# Substitutions in an antibody Fv against an HTH arsR-type protein

The target was an HTH arsR-type domain-containing protein from the TACK group.

Target sequence: MIEQINQIIKSLRECDRKIISFIYANGGQVYEKDIRNQLDEPRTTVWRTIKRLEEKGIITVRKEGNQNVIVLIVNHND

Starting Fv (heavy chain H: and light chain L:, each numbered sequentially; target residues take no prefix): VH: QVQLVQSGAEVKKPGASVKVSCRASGYIFTGVTDSWVRQAPGQGLEWMGWIGPEDGKTDYSQKLQGRVTMTTDTSTNTVYMELRTLQSDDTAVYYCARGFHYEDQGYLPNQLGVWGQGTTVTVSS VL: DVVMTQSPLSLPVTLGQPASISCRSSQSLLRSNGKNYLNWFQQGPGQSPRRLIYKGSYRFSGVPDRFSGSGSGTDFTLKISRVEAEDVGVYYCMQSSKSRVTFGGGTKVEIK

All structures were predicted, and every judgment of binding was computed from their interfaces rather than measured.

## 1. H:G99I + H:E103Y

These two CDR-H3 substitutions were predicted to weaken binding. Neither the starting sequence nor the mutant docked reliably, so contacts could not explain the difference.

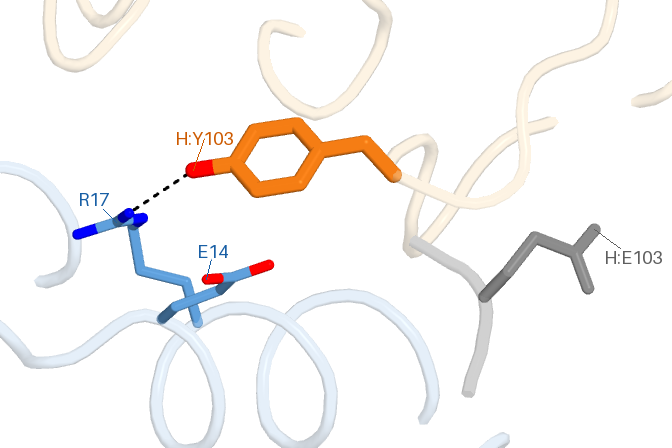
H:E103Y near E14 and R17, with the old binder overlaid on the new pose (old side chain gray, new orange, target blue). The close-ups each come from a single predicted structure, whose polar contacts are dashed; the description keeps to bonds found in a majority of the models.

## 2. H:F100Y + L:K35N

The mutant ranked about level with the parent sequence. It added a hydroxyl in CDR-H3 and removed a charge from CDR-L1, but its placement on the target remained uncertain.

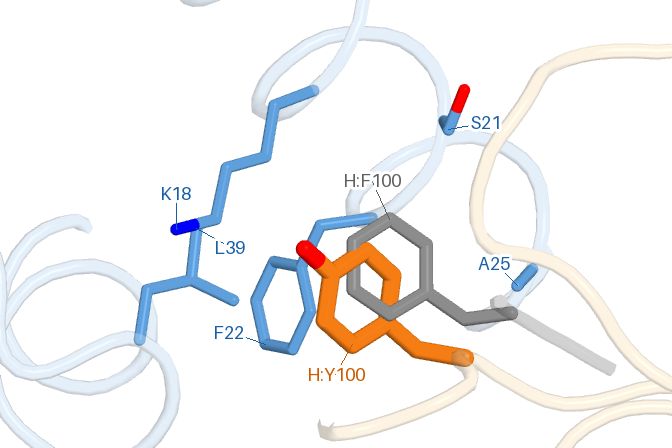
H:F100Y with K18, S21, F22, A25 and L39.

## 3. H:G113Y + L:Y58W

With larger side chains in CDR-H3 and CDR-L2, the mutant ranked worse. There was still no dependable model from which to read a cause.

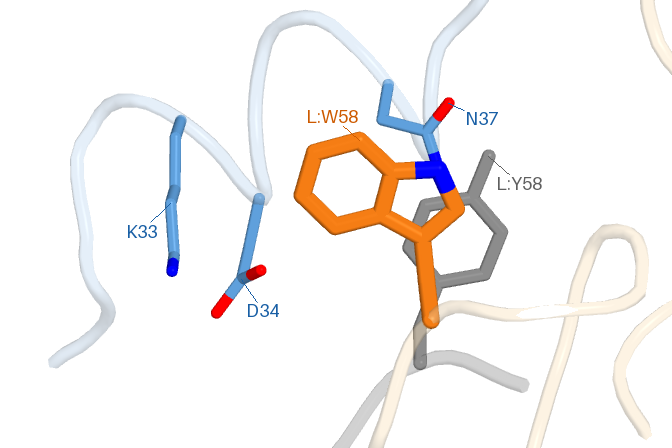
L:Y58W with K33, D34 and N37.

## 4. H:G99L + L:K35L

Leucines in CDR-H3 and CDR-L1 gave a mutant expected to be a weaker binder. The docking was again unresolved, and the starting design remained the parent sequence.

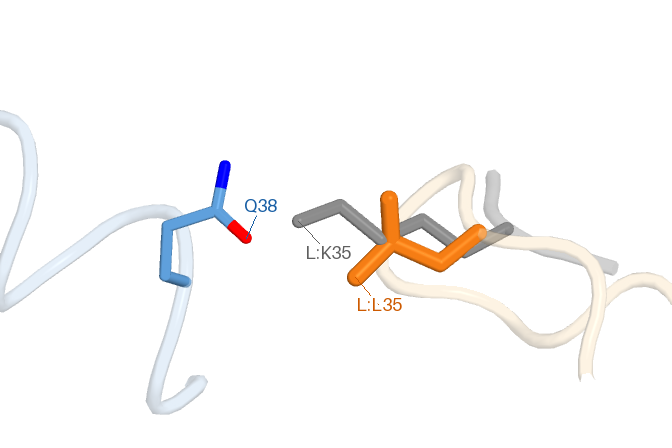
L:K35L near Q38, with the old binder overlaid on the new pose.

## 5. H:Q111D + L:N33K

The modelled interface improved, and a credible binding arrangement emerged. L:K33 in CDR-L1 lay against D40, an acidic loop residue that could suit a lysine, while H:D111 in CDR-H3 only grazed A25. Such sparse contacts hardly explained the gain. Both substitutions were carried forward.

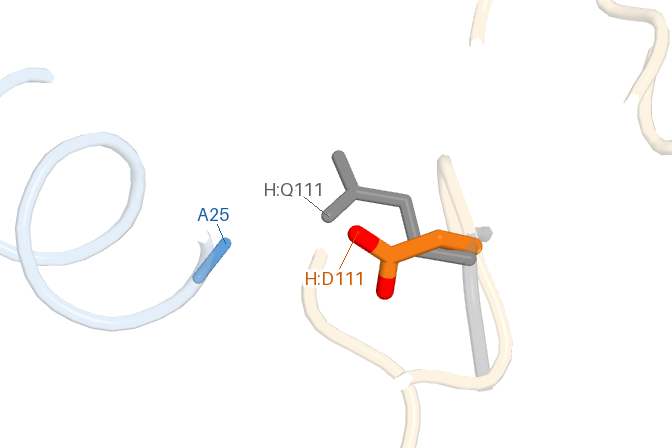
H:Q111D near A25, with the old binder overlaid on the new pose.

## 6. H:T30E + H:P53L

Predicted binding was essentially unchanged. In CDR-H1, H:T30 had rested on I9, whereas the glutamate formed a salt bridge with R17 and a hydrogen bond from its backbone to S21. Position H:53 in CDR-H2 made no lasting contact as either residue. The binder shifted, trading some CDR-H1 contacts for others, and the pair was not kept.

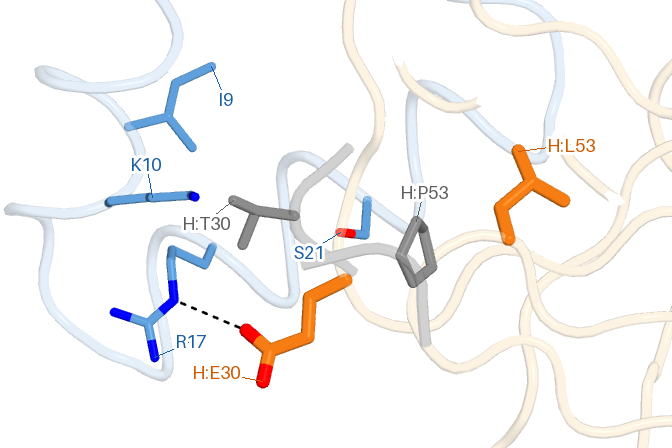
H:T30E + H:P53L with I9, K10, R17 and S21.

## 7. H:T30E + H:G31Y

This mutant ranked better and became the parent sequence. H:E30 again left I9 for R17 and S21. Where H:G31 had scarcely reached S21, tyrosine lay against K18 and S21 and hydrogen-bonded to E14, all along one helix. The binder also moved, bringing H:F100 onto F22 and L39. Comparison with mutant 6 pointed toward the tyrosine, although it was never tested alone.

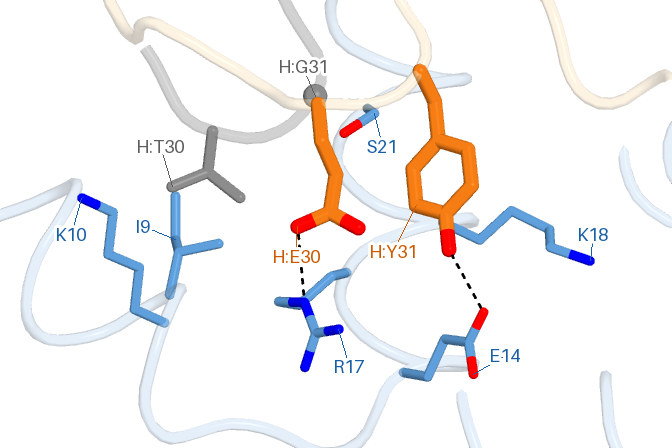
H:T30E + H:G31Y with I9, K10, E14, R17, K18 and S21.

## 8. H:Y102I + H:G113R

The modelled interface deteriorated sharply, and the mutant no longer docked reliably. In the parent sequence, these CDR-H3 positions had made only glancing contacts, H:Y102 with Q38 and L39, and H:G113 with A25. The loop's shape may have depended on one or both, but the contacts did not reveal a cause.

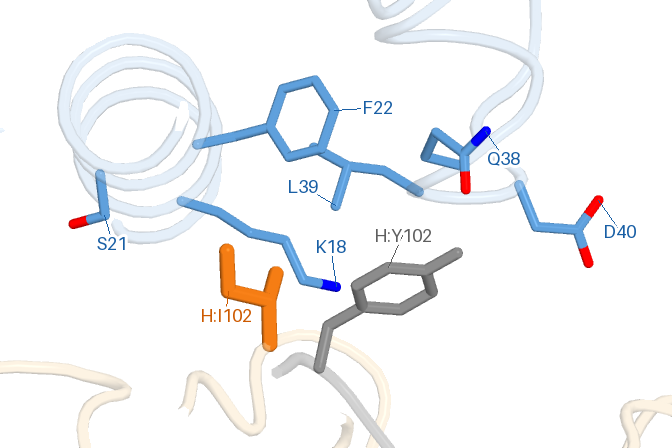
H:Y102I with K18, S21, F22, Q38, L39 and D40.

## 9. L:Y54S + L:S61G

Together these were predicted to strengthen binding, and both were retained. Framework residue L:Y54 had covered D34 and Q38 and hydrogen-bonded to D34; the serine bonded to Q38 instead. In CDR-L2, L:S61 had contacted Q29 and Y31, whereas glycine bonded to D34 through its backbone. Smaller residues perhaps let the light chain settle differently, and L:K35 gained a salt bridge with D40.

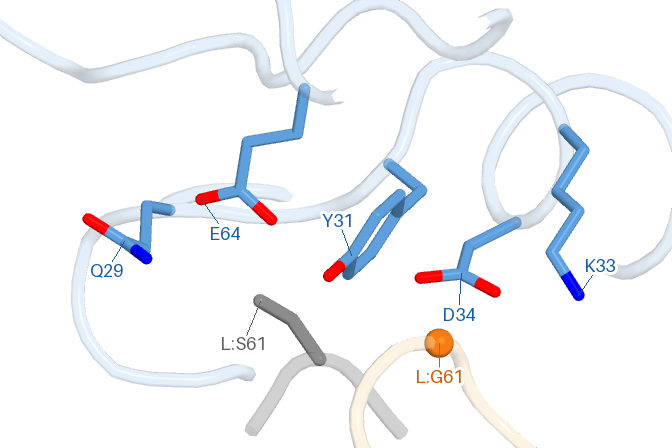
L:S61G with Q29, Y31, K33, D34 and E64.

## 10. L:K35N + L:S54Y

The ranking scarcely moved, and the parent sequence stood. Asparagine reduced the L:K35 salt bridge with D40 to a hydrogen bond, but L:K55 picked up a bridge to the same aspartate. The restored L:Y54 exchanged serine's bond to Q38 for one to D34 and lay across D34, N37 and Q38, while L:Y58 let go of D34. These exchanges apparently cancelled.

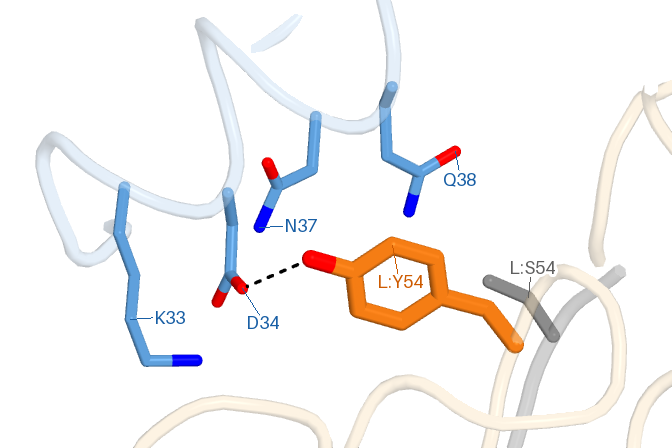
L:S54Y with K33, D34, N37 and Q38.

## 11. H:I28L + H:F100T

This mutant was expected to be a much weaker binder. In CDR-H1, leucine kept the isoleucine's contacts with I20 and S21 but missed Y24. H:F100 had spanned K18, S21, F22 and L39, of which threonine reached only F22. A small polar residue probably covered this partly hydrophobic patch poorly, though either substitution could have contributed.

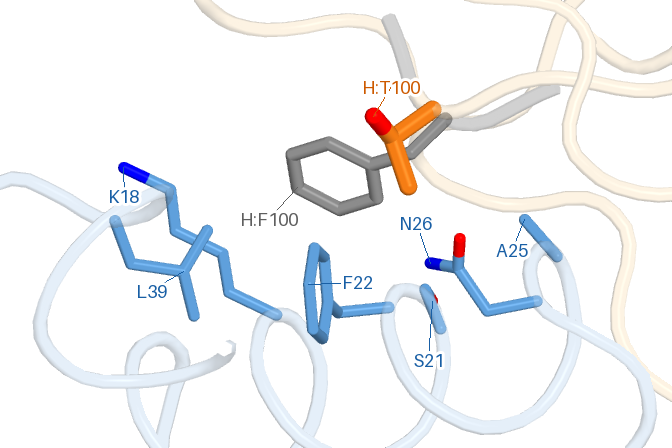
H:F100T with K18, S21, F22, A25, N26 and L39.

## 12. H:Y27I + H:F100L

The pair ranked far worse. Position H:27 in CDR-H1 gave up a hydrogen bond to the D78 backbone and moved onto I5, N6 and I9, while H:I28 lost S21 and Y24. H:L100 touched S21, F22 and A25 but neither K18 nor L39. As in mutant 11, both the ring at H:100 and the contact between H:28 and Y24 were gone, so their effects could not be separated.

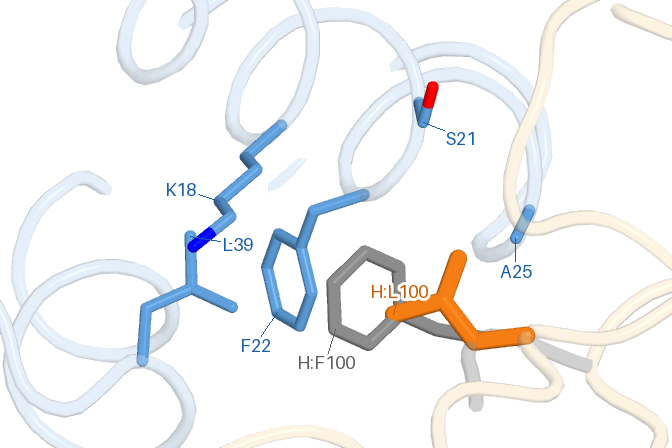
H:F100L with K18, S21, F22, A25 and L39.

## 13. H:Y31L + L:Y58L

Replacing both tyrosines was predicted to weaken binding. H:L31 still lay against K18 and S21 but could not hydrogen-bond to E14. L:Y58 had bonded to the side chain and backbone of D34 and covered D34, N37 and Q38; leucine retained only Q38. These polar helix surfaces seemed to prefer a ring bearing a hydroxyl to a purely aliphatic group.

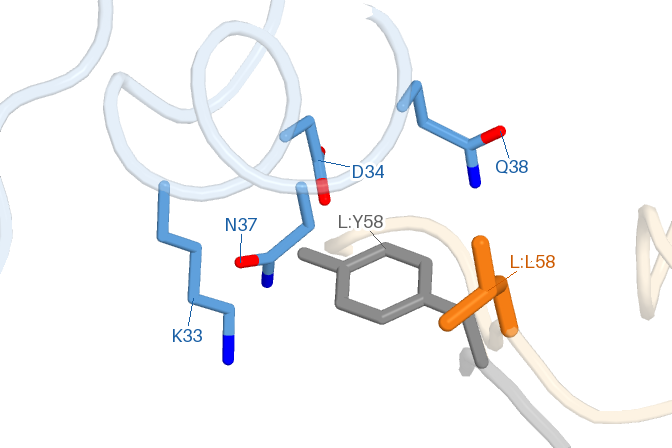
L:Y58L with K33, D34, N37 and Q38.

## 14. H:G26Y + H:V32I

With these CDR-H1 substitutions the modelled interface improved, and the mutant became the parent sequence. H:G26 had only brushed Y24. Tyrosine nestled against Y24, L72 and V74, and its backbone hydrogen-bonded to Y24. H:I32 turned valine's marginal contacts with Y24 and A25 into close packing. Burial of this hydrophobic surface plausibly outweighed the loss of a salt bridge from H:R23 to D78 and a backbone bond from H:S25 to Y24.

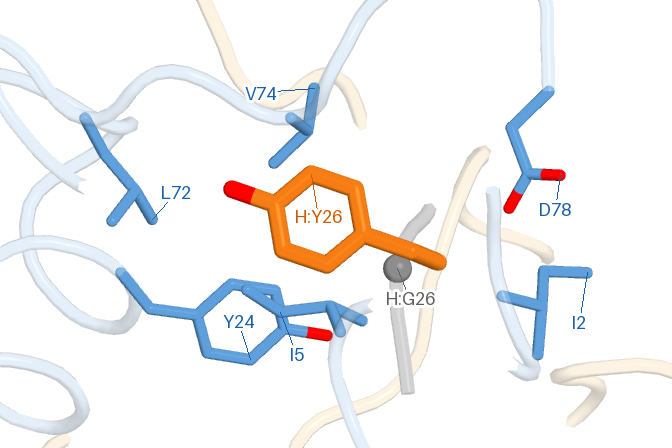
H:G26Y with I2, I5, Y24, L72, V74 and D78.

## 15. L:S54Y + L:Y58N

The mutant ranked much worse. L:Y54 again bonded to D34 in place of Q38 and covered both, but L:N58 hardly reached either, and the former tyrosine's contact with N37 vanished. Because L:S54Y had been tolerated in mutant 10, the shortened side chain at L:58 was the likelier cause.

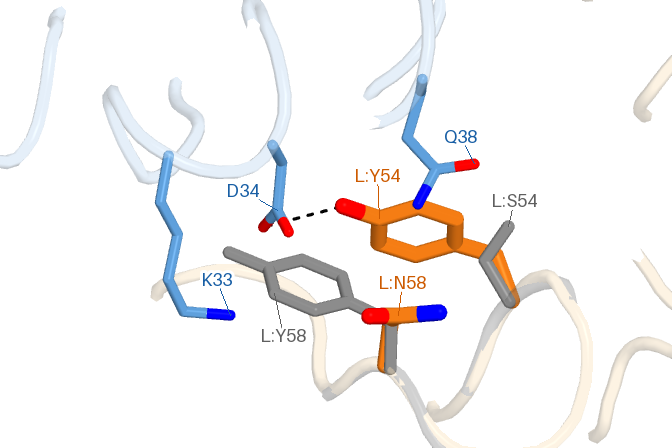
L:Y58N + L:S54Y with K33, D34 and Q38, with the old binder overlaid on the new pose.

## 16. L:R59G + L:G61D

These CDR-L2 substitutions were predicted to weaken binding greatly. Position L:59 only skimmed D34 before and after. L:D61 lost glycine's backbone bond to D34 and bonded to Q29 and Y31, but placed a negative charge near E64. The links from L:K35 to D40 and L:S54 to Q38 also broke. Repulsion may have contributed, as may removing an arginine near acidic D34.

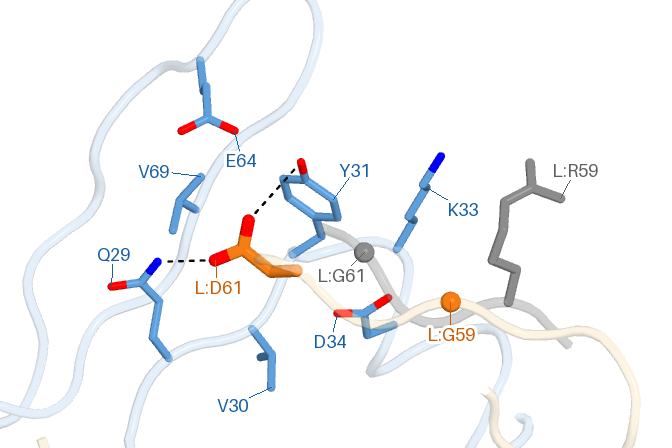
L:G61D + L:R59G with Q29, V30, Y31, K33, D34, E64 and V69.

## 17. L:K35N + L:S54Y

Repeated on the newer parent sequence, this pair again left predicted binding about the same. A hydrogen bond replaced the salt bridge to D40, and L:Y54 covered D34, N37 and Q38, taking over D34 from L:Y58. The two tyrosines appeared to compete for one partner. The pair was not adopted.

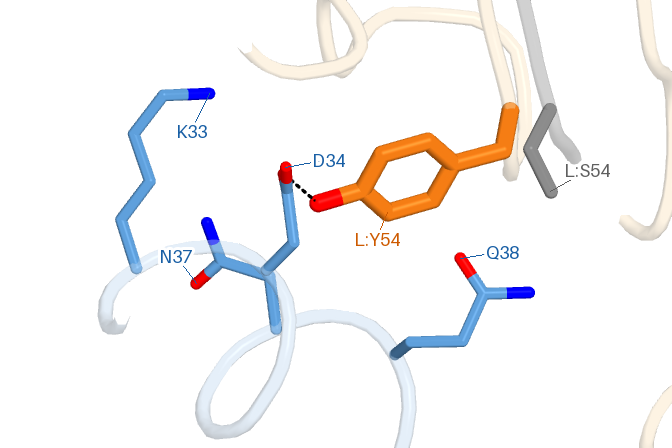
L:S54Y with K33, D34, N37 and Q38.

## 18. H:G52K + L:S54Y

This mutant ranked on a par with the parent sequence and was not kept. Position H:52 in CDR-H2 had no persistent target contact as glycine or lysine. L:Y54 once more exchanged serine's bond to Q38 for one to D34 at the expense of L:Y58, suggesting that it redistributed interactions without adding much.

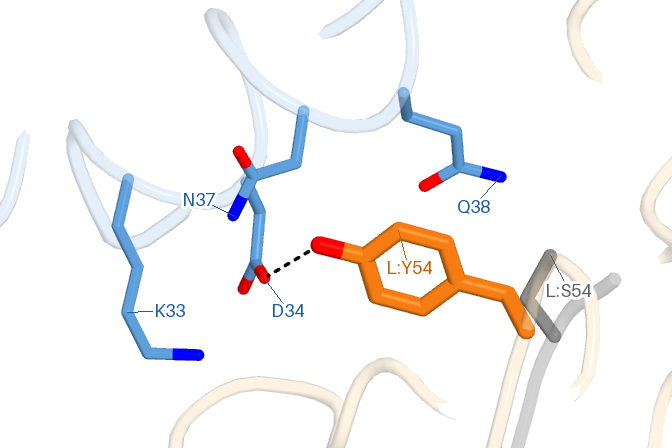
L:S54Y with K33, D34, N37 and Q38.

## What the predictions favored

Mutant 14 was the best design, ranking far above the start with a confidently modelled interface. It carried H:G26Y + H:T30E + H:G31Y + H:V32I + H:Q111D + L:N33K + L:Y54S + L:S61G.

Final sequence: VH: QVQLVQSGAEVKKPGASVKVSCRASYYIFEYITDSWVRQAPGQGLEWMGWIGPEDGKTDYSQKLQGRVTMTTDTSTNTVYMELRTLQSDDTAVYYCARGFHYEDQGYLPNDLGVWGQGTTVTVSS VL: DVVMTQSPLSLPVTLGQPASISCRSSQSLLRSKGKNYLNWFQQGPGQSPRRLISKGSYRFGGVPDRFSGSGSGTDFTLKISRVEAEDVGVYYCMQSSKSRVTFGGGTKVEIK

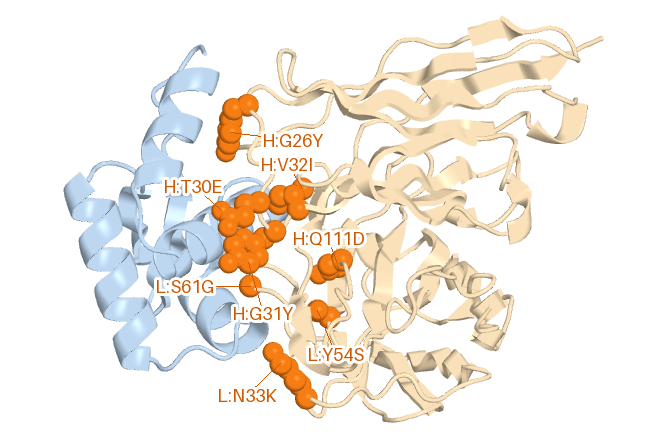
The final complex, with the target pale blue, the binder pale orange and side chains differing from the start as orange spheres.

Because substitutions came in pairs, individual preferences remained inferences. On the heavy chain, the predictions favored hydrophobic bulk around Y24, supplied by H:Y26, H:I28 and H:I32, and an aromatic ring at H:100 spanning K18, F22 and L39. The charged stretch of that helix suited an acid at H:30 opposite R17 and a tyrosine at H:31 reaching E14. H:Y102 contacted Q38 and L39.

On the light chain, they favored tyrosine at L:58 along D34, N37 and Q38, glycine at L:61, and lysine or asparagine at L:35 facing D40. Serine and tyrosine both served at L:54 while L:Y58 was present.

Changes to avoid were those found in the poorer mutants, chiefly smaller nonaromatic residues at H:31, H:100, H:102 or L:58, added bulk at H:99 or H:113, and an acid at L:61 near E64.